A phenylalanine on a β-strand, flanked by lysines, is the most distinctive residue of the site considered here on the bacterial endoribonuclease YoeB. The site spans β-strands and neighbouring helices, and the starting design is an 85-residue minibinder. All structures and outcomes below come from a computational model: plausible predictions, but untested by experiment.

Target sequence: MGYKLKFSKYALKDAKRLEECGLDKKAKEILKILKENPYQNPPPYEKLKGNLRGKLSRRINIQHRIIYEVLDEEKIVKIYRMWTHYK

Starting design: MTEELLKEAKEEAISIVKTMASEEPERKGELDEILEELEGSDFSYDDEDGEVWVEFPEGNIEAAFNNIMPTVLVNVHEEVEEKLQ

Co-folded model of the target and the binder:
């Protein structure tokens, strides 16, 4: 069972930044998981709250995470951001 | 017409990379792979968030991280979003 990944322009900008700082390999590992099963556990993911309700988060490292949304019926994962979270 | 703007944006991205390939023959192999990815990519516009989204062919994650693909795509996505706002 597979999912299609769709990237926003913000996620594409984030991907370039991750490549420049050497985090692209880890990010790709997570994206491969999302293609196969965005709900796979382990590794764990977080359900976001508030204005990000309905989106999920997986850590690239302690500071960076991938923010995504799963459209289960369409089998689509929308990749919103792949960058730092503290702000 | 949203579909025409998306088609034009995709053609513009392809044209940019073709020009790079003609100007940088040492990179032609790399740029030809990028062209194949662009030609097979699906661009869509989501009215709810007002953003353009891209899906790479065969779910190719590597395309999102090469040093050319994101730069070219961001520019054309911004143009489409500006025209549709």
């Amino acid at each position: 069972m597979g999912y299609k990944l769709k990237f926003s322009k913000y996620a594409l900008k984030d991907a370039k930044r991750l490549e420049e700082c050497g985090l692209d390999k880890k990010a790709k590992e997570i994206l491969k998981i999302l293609k196969e099963n965005p709900y796979q556990n382990p590794p764990p993911y977080e359900k976001l709250k508030g204005n990000l309700r309905g989106k999920l988060s997986r850590r690239i490292n302690i500071q960076h995470r991938i923010i995504y949304e799963v459209l289960d019926e369409e089998k689509i994962v929308k990749i919103y951001r792949m960058w730092t979270h503290y702000k | 017409m949203t579909e025409e703007l998306l088609k034009e944006a995709k053609e513009e991205a392809i044209s940019i990379v073709k020009t790079m390939a003609s100007e940088e023959p040492e990179r032609k192999g790399e740029l030809d792979e990028i062209l194949e990815e662009l030609e097979g990519s699906d661009f869509s516009y989501d009215d709810e968030d007002g953003e353009v989204w891209v899906e790479f062919p065969e779910g190719n994650i590597e395309a999102a991280f090469n040093n050319i693909m994101p730069t070219v795509l961001v520019n054309v996505h911004e143009e489409v979003e500006e025209k549709l706002q």

The binder's second strand pairs with the target's strand through backbone hydrogen bonds between binder Val54 and target Phe7. Its third helix lies against target Phe7, Lys28 and Leu31, and its fourth against Lys9, Leu12 and Lys13. Each mutant is compared with the template, the best design up to that point.

## Mutant 1: W53F

Trp53, on the binder's second strand, packs against target Lys6, Phe7, Ser8, Lys78, Ile79 and Tyr80. With phenylalanine in its place the modelled interaction gets stronger, and W53F becomes the template.

Phe53 keeps all these contacts except Ile79. Nearby, binder Asp49 now packs against target Tyr80 and hydrogen-bonds to it, though it also approaches the like-charged target Glu69. The smaller ring may fit more easily among the target's side chains while still covering their nonpolar parts.

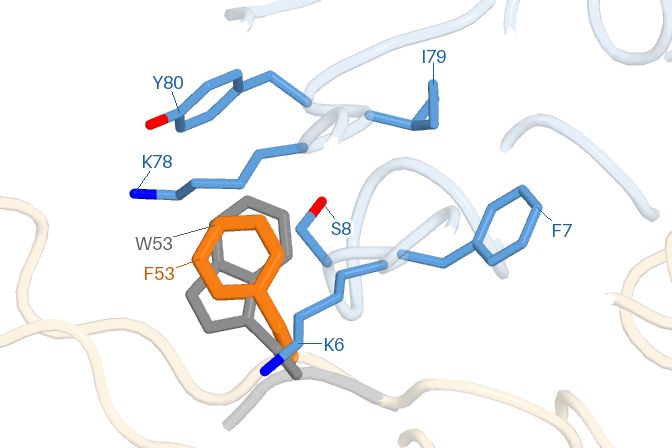
W53F beside target Lys6, Phe7, Ser8, Lys78, Ile79 and Tyr80, with the old side chain in gray, the new one in orange and target residues in blue. Throughout, dashed lines are the polar contacts of just the one model drawn; only those that persist from model to model count as bonds in the text.

## Mutant 2: D49S

Binder Asp49, in a loop, forms a salt bridge with target Lys78, touches and hydrogen-bonds to Tyr80, and sits near Glu69. Serine leaves predicted binding essentially unchanged, and the template stays.

Ser49 only grazes Tyr80, and binder Glu51 loses contact with target Tyr10. Relief of the repulsion from Glu69 may offset the lost bonds, or these bonds may simply contribute little.

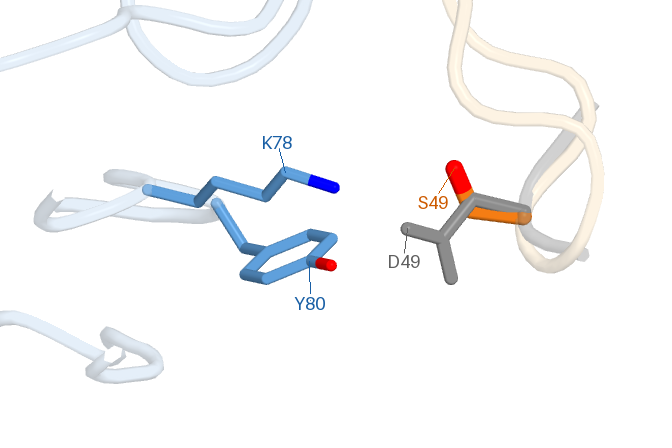
D49S with target Lys78 and Tyr80.

## Mutant 3: A64T

Ala64, in the binder's third helix, rests on target Phe7. The predicted effect of threonine is strongly negative, and the substitution is dropped.

Thr64 still touches Phe7, and binder His77 gains contact with target Lys9, so lost contacts do not account for the result. A branched, partly polar side chain probably fits poorly where a methyl group meets the ring, and threonine is also less suited to helices than alanine.

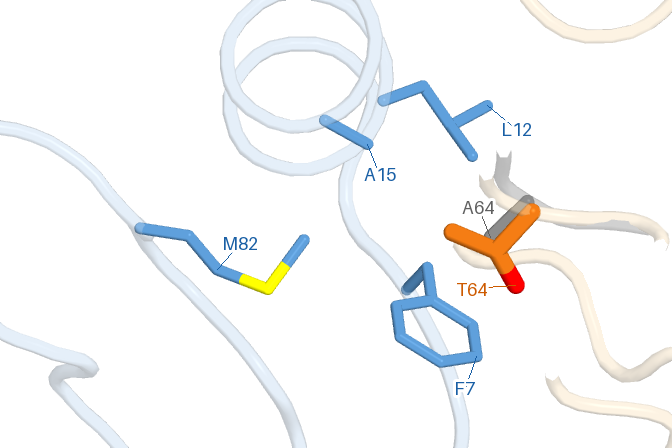
A64T with target Phe7, Leu12, Ala15 and Met82.

## Mutant 4: E58L

Binder Glu58 lies in the loop after the second strand and has only marginal contact with target Lys35. Leucine is predicted to impair binding severely and is not retained.

Leu58 is just as peripheral, and binder His77 again picks up target Lys9. The contacts do not explain the loss. Removing a negative charge near a lysine-rich surface, or disturbing the loop, could play a part.

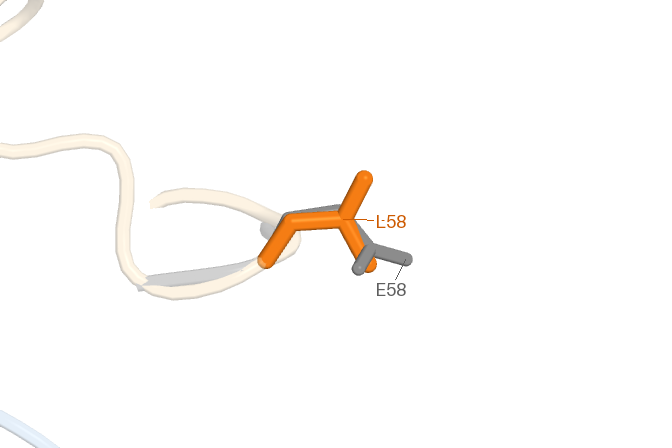
E58L, with no target residue close enough to be drawn.

## Mutant 5: F53Y

Binder Phe53 contacts target Lys6, Phe7, Ser8, Lys78 and Tyr80, and tyrosine adds a hydroxyl to its ring. The modelled interaction gets weaker, so phenylalanine stays.

Tyr53 touches the same residues, but binder Asp49 loses its contacts with target Tyr80 and its proximity to Glu69. The hydroxyl may displace that loop. This is an uncertain explanation, since D49S gives up much the same contacts at no evident cost.

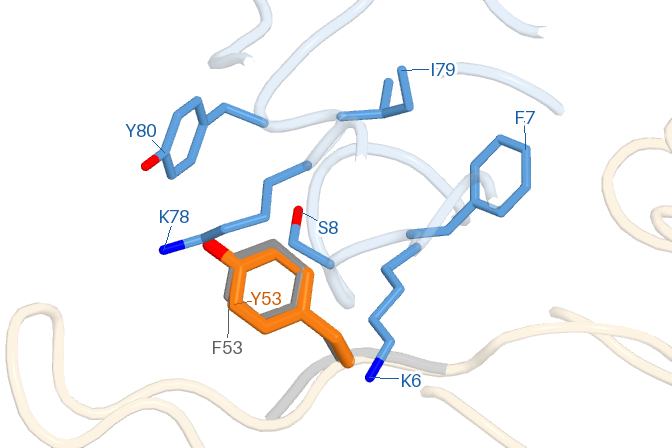
F53Y with target Lys6, Phe7, Ser8, Lys78, Ile79 and Tyr80.

## Mutant 6: G59N

Gly59, in the loop before the binder's third helix, hydrogen-bonds to target Lys35 through its backbone. Asparagine has a positive predicted effect, and the template becomes W53F+G59N.

Asn59 keeps that bond, packs against target Lys4 and Lys35, and hydrogen-bonds to the backbone of Tyr3 and Leu5. Binder Glu55 also gains a salt bridge with target Lys4. A short amide can both donate and accept hydrogen bonds, so it probably secures the end of the target's strand, which glycine cannot reach.

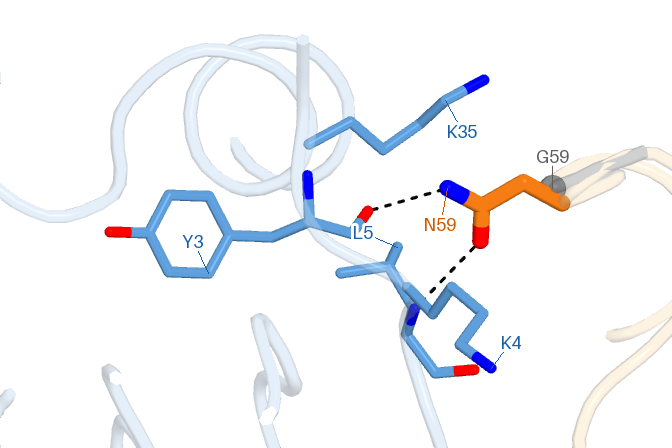
G59N with target Tyr3, Lys4, Leu5 and Lys35.

## Mutant 7: E62H

Glu62, in the binder's third helix, packs against target Lys28 and forms a salt bridge with it. Histidine makes the modelled interaction much weaker, and the template is kept.

The mutant has no reliably predicted binding position, so its contacts cannot be described. A mostly neutral ring cannot replace the charge pairing with Lys28, which may help to position this helix.

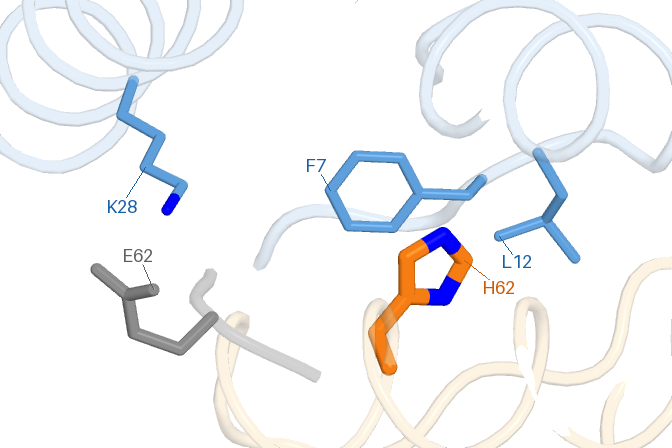
E62H laid onto the template's pose, with target Phe7, Leu12 and Lys28.

## Mutant 8: A64E

Here glutamate replaces binder Ala64, whose methyl group touches target Phe7. This is predicted to impair binding greatly and is set aside.

The model cannot place this mutant on the target with confidence. Burying a carboxylate beside an aromatic ring is likely costly, however many lysines surround the site. Together with A64T, the result suggests a position intolerant of extra size or polarity.

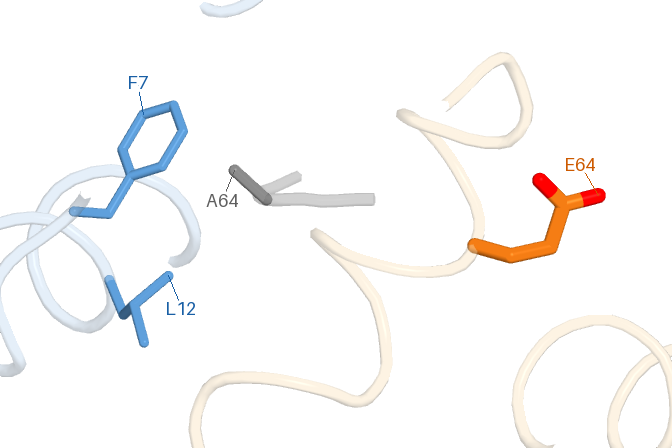
A64E laid onto the template's pose, with target Phe7 and Leu12.

## Mutant 9: H77F

His77, in the binder's fourth helix, only brushes target Lys9 in the current template. The predicted effect of phenylalanine is neutral, so histidine remains.

Phe77 does pack against Lys9. Contact with a flexible surface lysine, already touched by other residues of this helix, probably adds little.

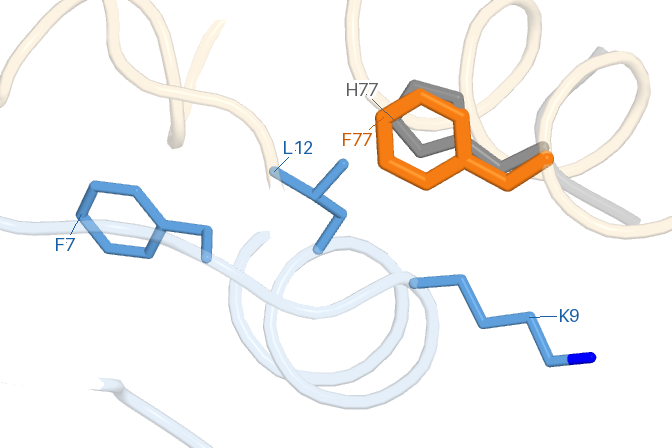
H77F with target Phe7, Lys9 and Leu12.

## Mutant 10: E51L

Glu51, on the binder's second strand, lies against target Tyr10. With leucine the modelled interaction is about as strong as before, and the template is unchanged.

Leu51 touches both Tyr10 and Tyr80, and binder Glu78 gains a salt bridge with target Lys9. Leucine suits aromatic neighbours, but any gain may be balanced by the loss of a negative charge near this basic surface.

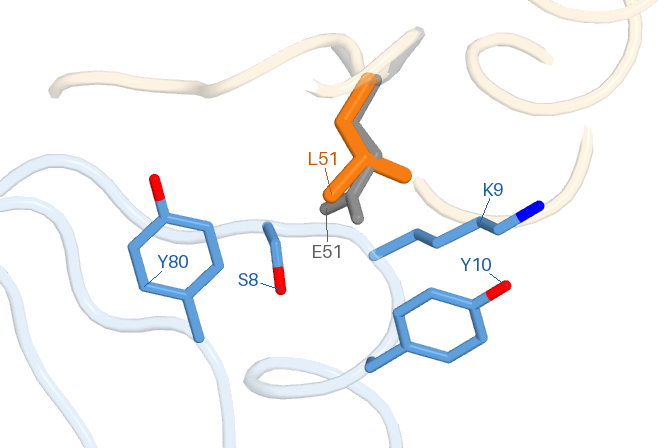
E51L with target Ser8, Lys9, Tyr10 and Tyr80.

## Mutant 11: N67E

Binder Asn67, in the loop after the third helix, makes slight contact with target Lys16. Glutamate is predicted neither to improve nor to impair binding, and is not carried forward.

Glu67 forms no persistent contact with the target. Elsewhere, binder Val74 gains target Leu12 while binder Phe65 loses target Met82. An opposite charge in the vicinity seems insufficient to ensure a salt bridge.

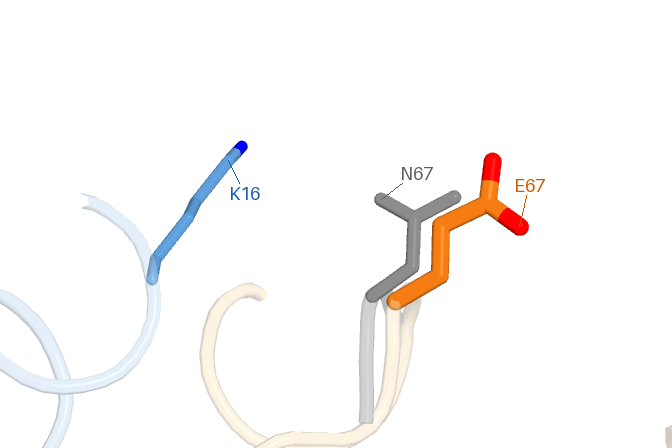
N67E with target Lys16.

## Mutant 12: N59E

Binder Asn59 hydrogen-bonds to the backbone of target Tyr3 and Leu5 and contacts Lys4 and Lys35. For glutamate the predicted effect is negative, and asparagine is retained.

Glu59 keeps its packing and backbone bond with Lys35 but loses Tyr3, Lys4 and Leu5. It is longer than asparagine and its carboxylate cannot donate a hydrogen bond. This supports the inference that the amide's fit to the target backbone matters more here than charge.

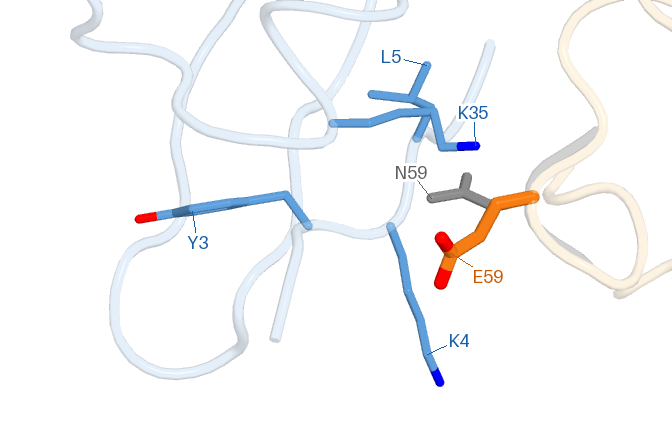
N59E with target Tyr3, Lys4, Leu5 and Lys35.

## Mutant 13: P70A

Pro70, in the binder's fourth helix, packs against target Leu12. Alanine makes no appreciable difference to predicted binding, and the template stands.

Ala70 still touches Leu12. Binder Asn67 gains contact with target Lys16, while binder Val54 loses Leu12. A small nonpolar side chain appears sufficient, with no particular need for the proline ring.

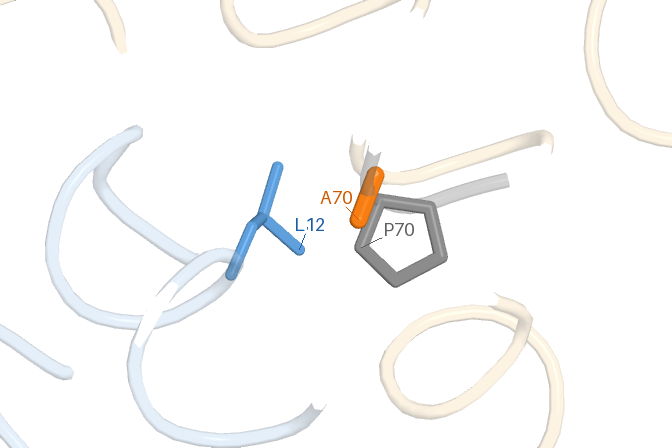
P70A with target Leu12.

## Mutant 14: E55D

Glu55, on the binder's second strand, lies against target Lys4 and Lys6 and forms a salt bridge with Lys4. The modelled interaction holds steady with aspartate, which is not adopted.

Asp55 touches both lysines and pairs with Lys6 instead. Binder Val54 loses target Leu12, and binder Phe65 loses target Leu18. With a lysine on either side, an acid of either length can apparently find a partner.

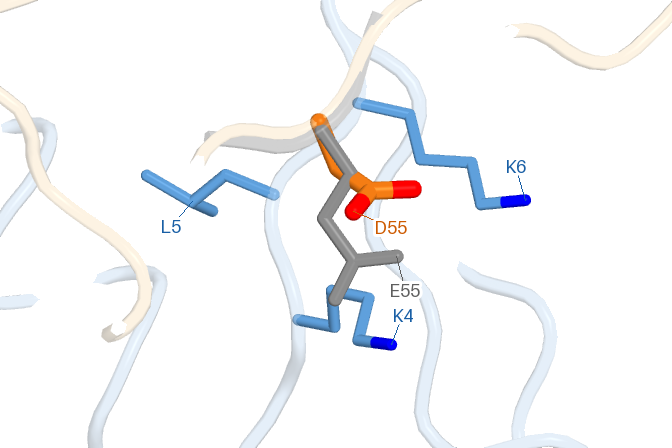
E55D with target Lys4, Leu5 and Lys6.

## Mutant 15: F53Y

Tyrosine again replaces binder Phe53, now in the template containing Asn59, where the ring touches target Lys6, Phe7, Ser8, Lys78 and Tyr80. This time the predicted effect is negligible, and Phe53 stays.

Tyr53 loses Tyr80 but keeps the other contacts. Asn59 may make the interface more tolerant, although the contacts do not establish why the two results differ. In neither background does the hydroxyl bring a predicted benefit.

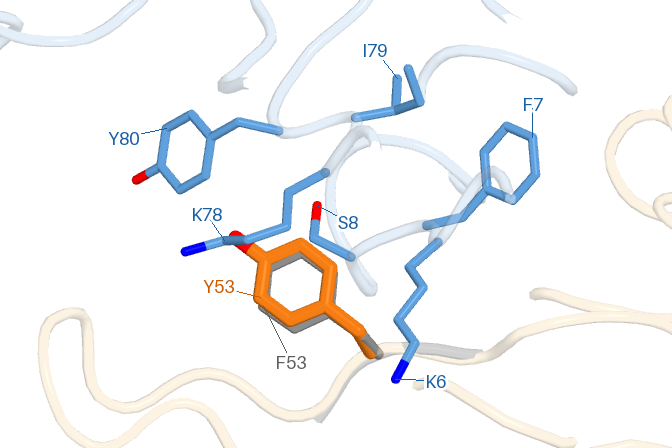
F53Y with target Lys6, Phe7, Ser8, Lys78, Ile79 and Tyr80.

## Mutant 16: F56R

Binder Phe56, just after the second strand, packs against target Phe7 and Leu12. With arginine the modelled interaction gets far weaker, and the substitution is discarded.

Arg56 still touches both residues, but the binder shifts on the target. Binder Asp49 trades its salt bridge with target Lys78 for one with target Lys55, binder Asn59 loses its bond to Tyr3, and binder Val54 leaves Leu12. Binder Asp42 gains a backbone hydrogen bond to target Lys6, while binder Asp46 approaches the like-charged target Glu69. A positive charge in this hydrophobic patch, on an already basic face, probably forces the rearrangement.

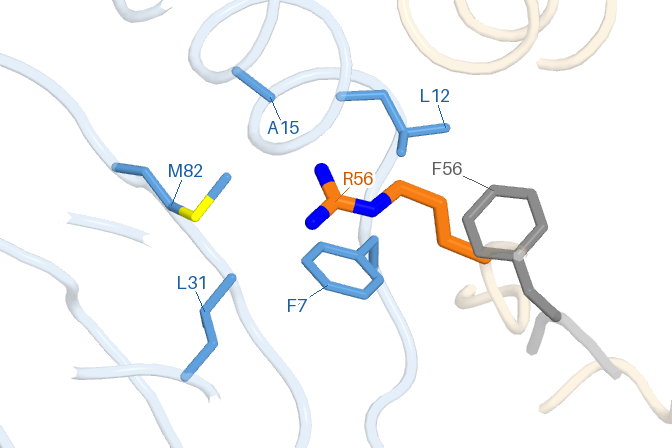
F56R with target Phe7, Leu12, Ala15, Leu31 and Met82.

## The final design and the target's preferences

The best design is W53F+G59N. It is predicted to bind far better than the starting design, and its interface is modelled with confidence.

Final design: MTEELLKEAKEEAISIVKTMASEEPERKGELDEILEELEGSDFSYDDEDGEVFVEFPENNIEAAFNNIMPTVLVNVHEEVEEKLQ

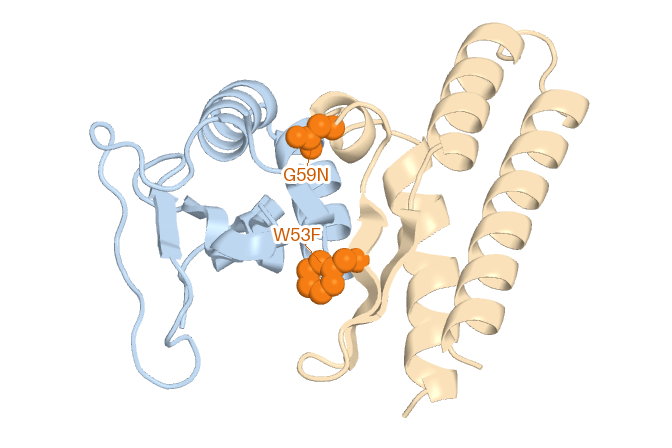
The final complex, with the target in pale blue, the binder in pale orange and the side chains that differ from the start as orange spheres.

The predictions favor a strand paired with the target at Phe7, with nonpolar side chains covering Phe7 and Leu12: an aromatic ring at binder position 56 and alanine at 64. Binder Ile61 and Phe65 extend this core toward target Leu31, though neither is varied here. At binder position 53, phenylalanine is preferred to tryptophan and is at least as good as tyrosine. At 59, asparagine is favored, apparently because its amide reaches the backbone of target Tyr3 and Leu5.

Around the core, the predictions favor keeping binder Glu62 opposite target Lys28 and, for less clear reasons, Glu58. Binder positions 49, 51, 55, 67, 70 and 77 tolerate the substitutions tried, without predicted gain. The changes to avoid are charge at 56, added bulk or polarity at 64, glutamate in place of the amide at 59, and loss of the acids at 58 and 62.